User: The target is the tellurite resistance protein TerB from Cytophagales: MDKNQLTILINLAGMDGEVDESERRLIMRIAHAHGLSEEDVAQIFELENHVIDFDELSDDQRFDTLHHLVQLMKVDGKIFDEEISYCMAMAKKLGYPLEAVMDLYSQVHANVKLKSEIQKIKKKYHGKG

The starting design is a 78-residue minibinder: SSAYAGMTNEEITAIQEKRFNRMIRNFLEEFREELEEDEDFTPEEVEEFIRLAEEELKQFKRDFMIFLRKLLRFAAAQ

A model of the two together, with the target as the first chain:
């Protein structure tokens, strides 16, 4: 994950003011999955004038970025007009049509595994502890 | 982008709602099969897991429909 990708994500998280703790945790989890340190992320949070170079992003990085943008919009269950507008602008710059955003939004409901799957696991191991 | 060329926002919304409903049915059918293959669960427990999953999916659908309507309004303003 390069600085351009992370800058795009941090900009979304800050659209409504301060970065929410759930958004910060998700950004940190994404960064760590790509081998970035806490210091690398902190540097980008401190940048006010970082210019995004979309031409440096590979096709895989472009899709990963759009995917994570959609994840961030959903993290606290609130849907802000400014975030939608930014996400549309970024999707266009990344080379994706509106339909890709719709599809990703509907498919990033990974939370469906939360309560139902956890209860399945809990029940399976009930009394074995 | 040509998949929705010439459609109104209401038509796109209706198509997307039907697609989401189909996704819900498919997920619940697959989840039920997984639960029923696990002989540790009674039929009553399977139904409870299905009800909980359906409730979660209905909430996700409500959130998606709100997002979709806003997205289409912003797209029309471009």
């Amino acid at each position: 994950m390069d600085k351009n990708q992370l800058t795009i994500l941090i900009n979304l998280a800050g659209m409504d003011g301060e970065v929410d703790e759930s958004e910060r945790r998700l950004i940190m989890r994404i960064a760590h999955a790509h081998g970035l340190s806490e210091e690398d992320v902190a540097q980008i949070f401190e940048l006010e004038n970082h210019v995004i170079d979309f031409d440096e992003l590979s096709d895989d990085q472009r899709f990963d970025t759009l995917h994570h943008l959609v994840q961030l919009m959903k993290v606290d269950g609130k849907i802000f007009d400014e975030e939608i507008s930014y996400c549309m602008a970024m999707a266009k710059k990344l080379g994706y049509p509106l339909e890709a955003v719709m599809d990703l939004y509907s498919q990033v409901h990974a939370n469906v595994k939360l309560k139902s799957e956890i209860q399945k696991i809990k029940k399976k191991y009930h009394g074995k502890g | 982008s040509s998949a929705y060329a010439g459609m109104t926002n209401e038509e796109i919304t209706a198509i997307q709602e039907k697609r989401f409903n189909r996704m819900i049915r498919n997920f619940l059918e697959e989840f039920r099969e997984e639960l029923e293959e696990d002989e540790d669960f009674t039929p009553e427990e399977v139904e409870e897991f299905i009800r909980l999953a359906e409730e979660e999916l209905k909430q996700f659908k409500r959130d998606f429909m709100i997002f979709l309507r806003k997205l289409l309004r912003f797209a029309a303003a471009q």

Where does it sit?

Advisor: Its two helices lie along a mostly helical site, running from a hydrophobic patch around TerB's Ile84, Met88 and Met102, past Tyr105, Ser106 and a loop, to Lys120 and Lys123. All structures and binding outcomes here are computed, not measured.

User: With valine in place of Phe20 and methionine in place of Leu52, does the binder hold more tightly or more loosely?

Advisor: Neither; predicted binding is about the same, so the start remains the incumbent, our best design so far. Position 20 loses target Ser106, but binder Arg19 and Phe60 pick it up, and Met52 settles against target Gln119, perhaps compensating.

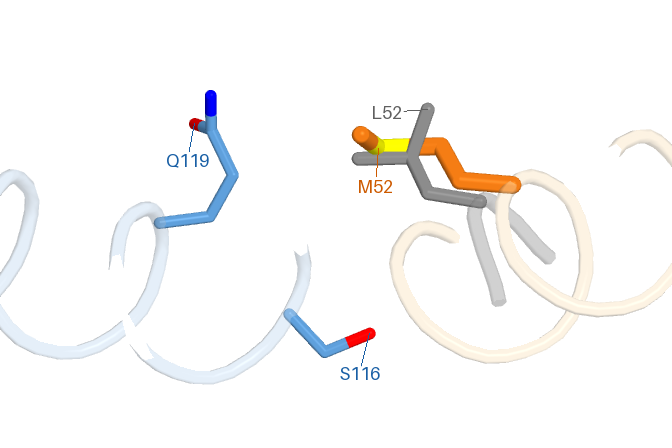
Methionine in place of Leu52, with the old side chain gray, the new one orange, and target Ser116 and Gln119 blue. The close-ups each come from a single predicted structure, whose polar contacts are dashed; some don't hold up in repeat predictions, and the text doesn't count them.

User: Is the interaction reinforced by arginine in place of Glu56 and valine in place of Asp63?

Advisor: No, it is predicted to be undermined, and no reliable pose emerges. Asp63 only grazes the target, whereas Glu56 hydrogen-bonds to the backbone of target Lys115. Reversing the charge beside that lysine may hurt, though this mutant cannot separate the changes.

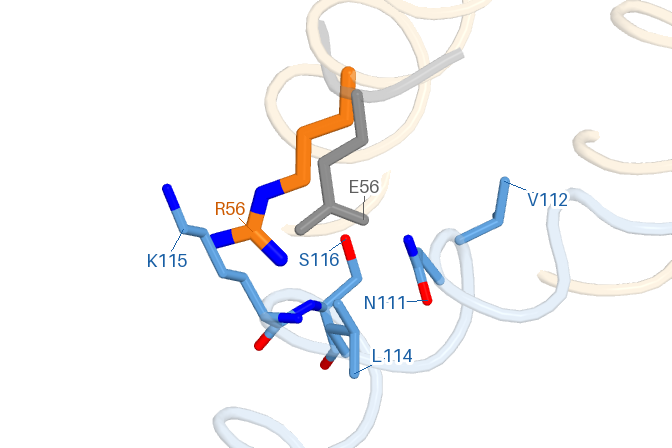
Arginine in place of Glu56, overlaid on the incumbent's pose near target Asn111, Val112 and Lys115.

User: Rate serine in place of Phe67 with glutamate in place of Gln78.

Advisor: Very harmful, the predictions say, leaving the binder's placement uncertain. Gln78 has no lasting contact, but Phe67 nestles among target Met73, Ile79, Ile84, Val101 and Tyr105. Small, polar serine probably leaves that hydrophobic pocket unfilled.

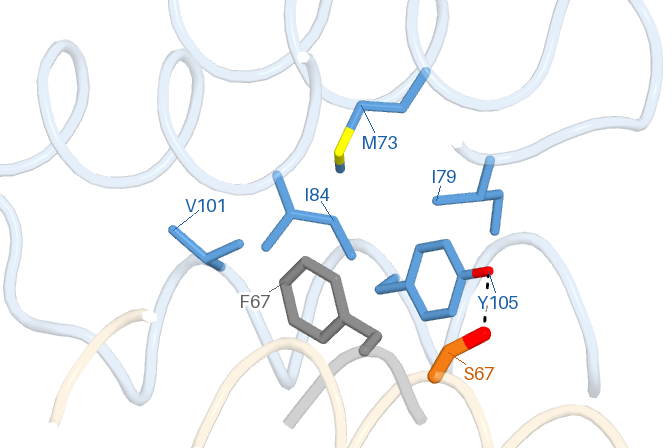
Serine in place of Phe67, with target Met73, Ile79, Ile84, Val101 and Tyr105.

User: How does phenylalanine in place of Glu34 rank against the incumbent?

Advisor: Level in predicted binding, so it is not kept. A salt bridge to target Lys120 gives way to glancing contact with that lysine and Glu117, suggesting the bridge is dispensable.

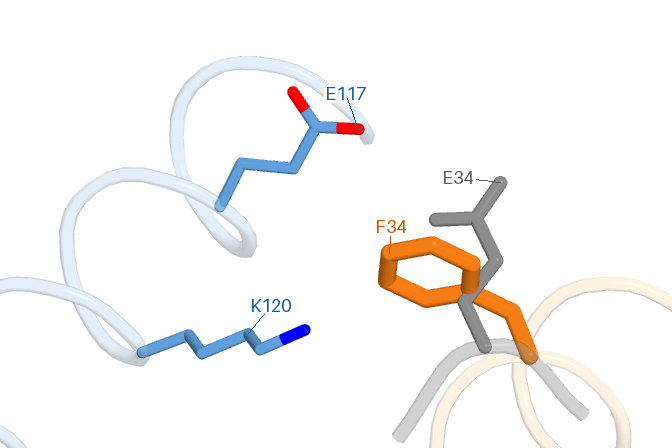
Phenylalanine in place of Glu34, beside target Glu117 and Lys120.

User: Does lysine in place of Met23 tighten or loosen binding?

Advisor: It tightens predicted binding, and this mutant becomes the incumbent. Methionine hardly reaches target Ser106, while lysine hydrogen-bonds to it, plausibly a better match for a polar spot. Binder Phe20 and Phe27 also gain contacts with the target loop, although Phe60 loses its own and Phe67 leaves target Ile84.

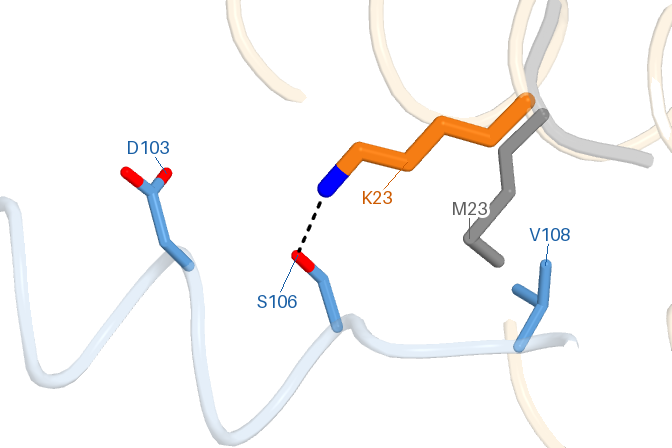
Lysine in place of Met23, near target Asp103, Ser106 and Val108.

User: Do glutamate in place of Lys23 and asparagine in place of Phe31 reinforce the interaction?

Advisor: No, the modelled interaction is severely undermined, and the pose shifts. The hydrogen bond to target Ser106 disappears, as does Phe31's packing against target Ser116. Glutamate may also be repelled by target Asp103, but either change could contribute.

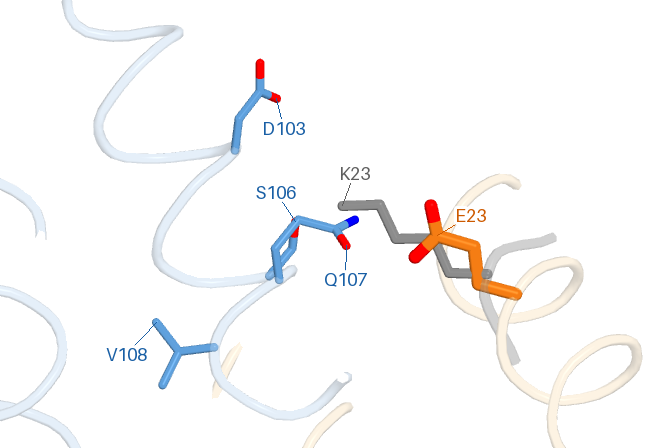
Glutamate in place of Lys23, near target Asp103, Ser106, Gln107 and Val108.

User: How would you rate glutamine in place of Asp40 with isoleucine in place of Ala75?

Advisor: As very harmful to predicted binding. Neither residue at 40 holds a steady contact. Ala75 skims target Met88 and Leu98, and isoleucine presses against the latter, while binder Glu45, Phe49 and Phe67 lose contacts. The added bulk may nudge the helix out of place.

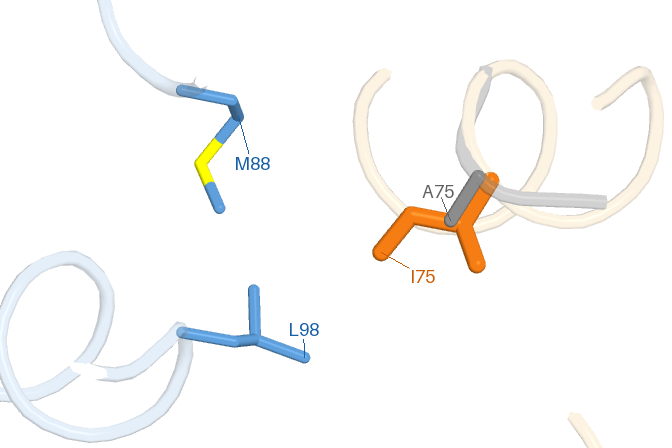
Isoleucine in place of Ala75, beside target Met88 and Leu98.

User: Where does lysine in place of Ala3 rank?

Advisor: Level with the incumbent in the predictions, so alanine stays. Lysine rests against target Glu99, but hydrogen bonds to that glutamate from binder Ser2 and the position 3 backbone vanish, apparently an even trade.

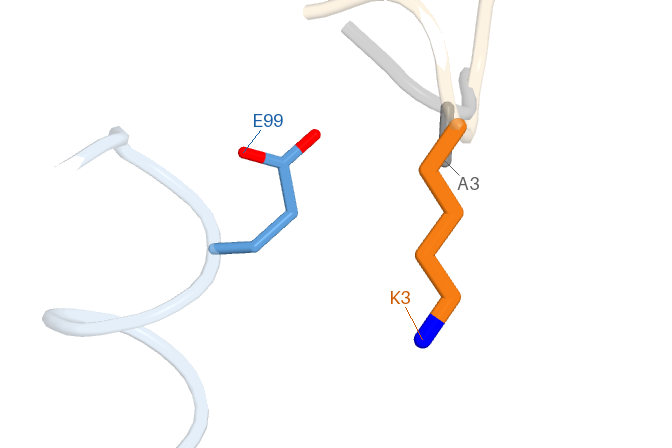
Lysine in place of Ala3, beside target Glu99.

User: Is binding tighter or looser with valine in place of Asp63 alone?

Advisor: Tighter, as modelled, so Val63 joins Lys23 in the incumbent. Aspartate only brushes target Ile79 and Tyr105, whereas valine packs against the tyrosine. A nonpolar side chain probably suits the rim of this hydrophobic patch better than a charge. That points to Arg56 as the earlier pair's problem, although the background now differs.

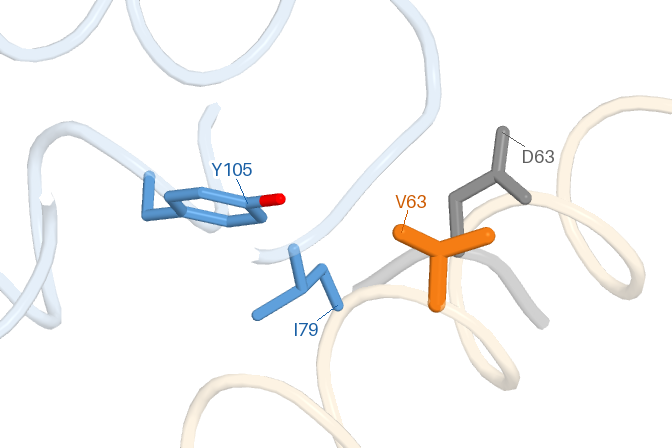
Valine in place of Asp63, beside target Ile79 and Tyr105.

User: Are glutamine in place of Phe60 and leucine in place of Phe74 likely to reinforce the interaction?

Advisor: Yes, it is predicted to strengthen, and both enter the incumbent. Phe60 has no stable contact by now, while glutamine lies against target His109 and hydrogen-bonds to its backbone. Leu74 keeps phenylalanine's partners, target Asp81, Ile84 and Met88. The new bond is a plausible cause, but neither change is tested alone.

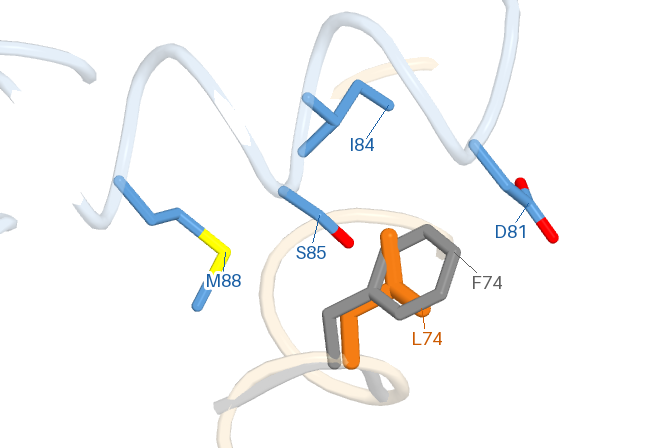
Leucine in place of Phe74, with target Asp81, Ile84, Ser85 and Met88.

User: Rate isoleucine in place of Arg19.

Advisor: Neutral, by prediction, and not kept. Arginine only just reaches target Asp103 and isoleucine finds no steady partner, so little seems to be at stake.

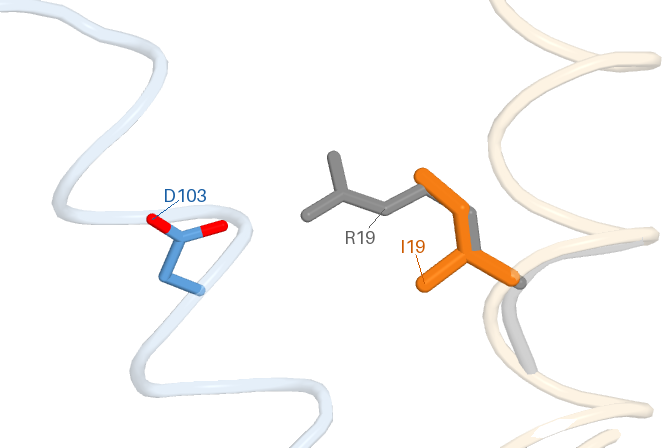
Isoleucine in place of Arg19, near target Asp103.

User: How should tryptophan in place of Phe41 be ranked?

Advisor: Alongside the incumbent in computed binding, so phenylalanine remains. Both rings lie against target Gln119, Lys120 and Lys123, and the larger one apparently adds nothing.

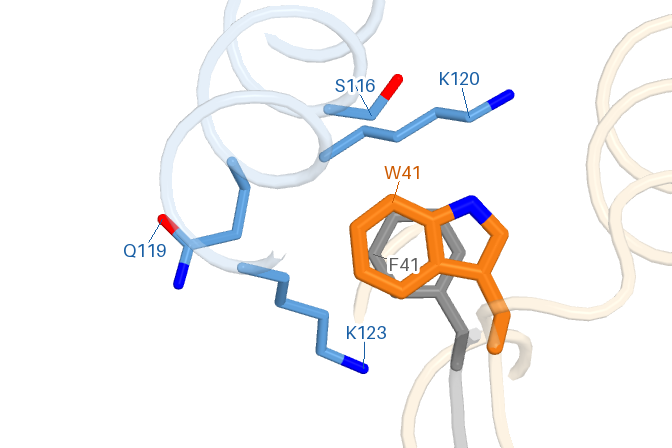
Tryptophan in place of Phe41, with target Ser116, Gln119, Lys120 and Lys123.

User: Does the mutant with lysine in place of Gln59 bind more tightly or more loosely?

Advisor: Neither; it is expected to bind about as well, and the incumbent stands. Neither side chain engages the target consistently, which probably explains the indifference.

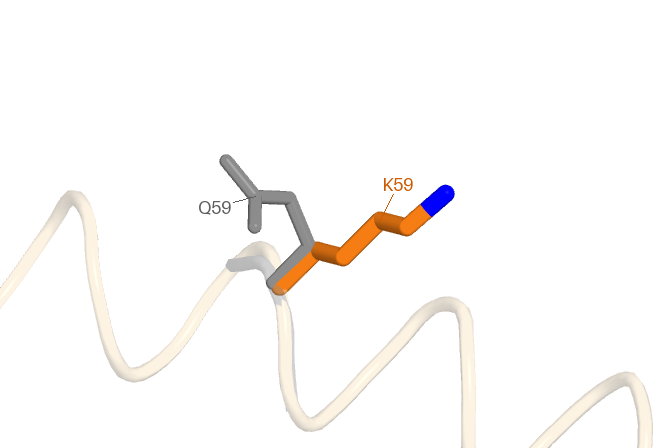
Lysine in place of Gln59, with no target residue near enough to draw.

User: Would lysine in place of Leu71 reinforce the interaction?

Advisor: No, predicted binding is far weaker, with no dependable pose. Leucine sits against target Ile84, Met88 and Met102, and burying a charge among those nonpolar side chains is presumably costly.

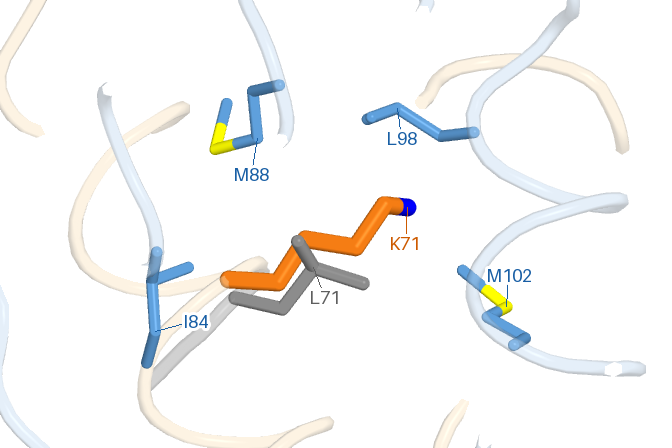
Lysine in place of Leu71, overlaid on the incumbent's pose with target Ile84, Met88, Leu98 and Met102.

User: What is your rating of alanine in place of Asp40?

Advisor: Most likely neutral for modelled binding, so it is not adopted. A backbone hydrogen bond to target Lys123 gives way to packing on target Lys120, which loses its salt bridge with binder Asp38. This tolerance hints that Ile75, rather than Gln40, hurts the earlier pair.

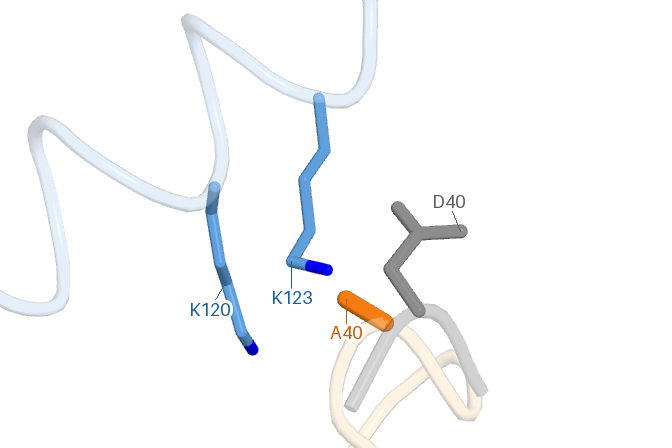
Alanine in place of Asp40, beside target Lys120 and Lys123.

User: Where do alanine in place of Phe31 and glutamine in place of Lys58 rank together?

Advisor: Level in predicted binding, leaving the incumbent unchanged. Position 58 has no steady contact either way, but alanine gives up packing against target Val112, Lys113 and Ser116. The contacts don't explain why that is tolerated. It does cast more suspicion on Glu23 in the earlier pairing with Asn31.

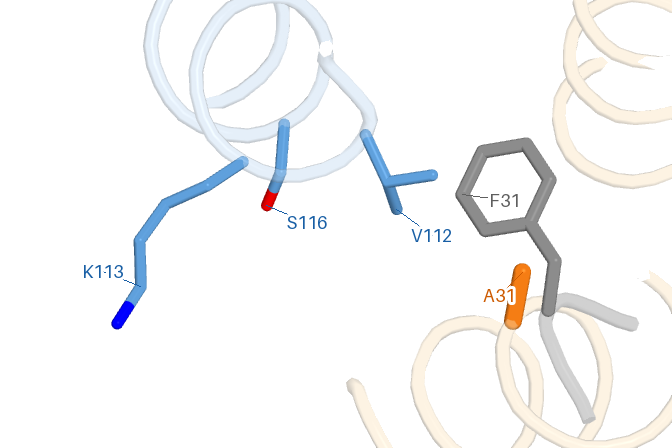
Alanine in place of Phe31, with target Val112, Lys113 and Ser116.

User: Which design is best overall?

Advisor: The one carrying Lys23, Gln60, Val63 and Leu74, predicted to bind far better than the start: SSAYAGMTNEEITAIQEKRFNRKIRNFLEEFREELEEDEDFTPEEVEEFIRLAEEELKQQKRVFMIFLRKLLRLAAAQ

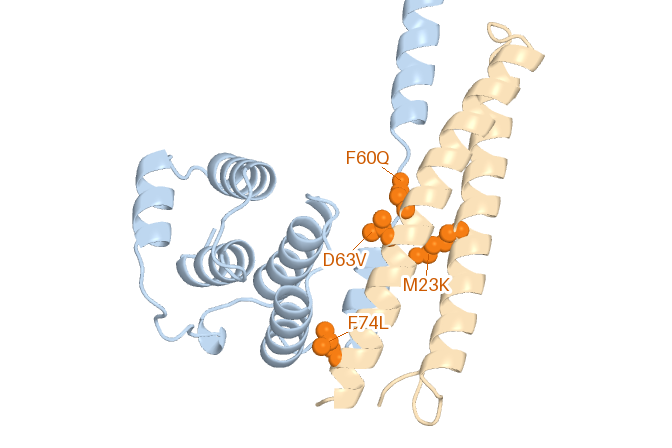
The final complex, with the target pale blue, the binder pale orange and side chains that differ from the start as orange spheres.

User: What does this target want from a binder?

Advisor: The predictions favor large hydrophobic side chains at binder positions 67 and 71, filling the patch around target Ile84. Around them, they favor a compact nonpolar residue at 63 against target Tyr105, a hydrophobic one at 74, where leucine suffices, and probably a small one at 75. Toward the target loop they favor hydrogen-bond donors: lysine at 23 for target Ser106 and, less certainly, glutamine at 60 for the backbone of target His109.

Binder positions 3, 19, 34, 41 and 59 tolerate the changes tried, as does 40 with alanine. The predictions argue against a charge at 71 and, on the evidence of paired changes, against a small polar residue at 67, bulk at 75, an acid at 23 and a positive charge at 56.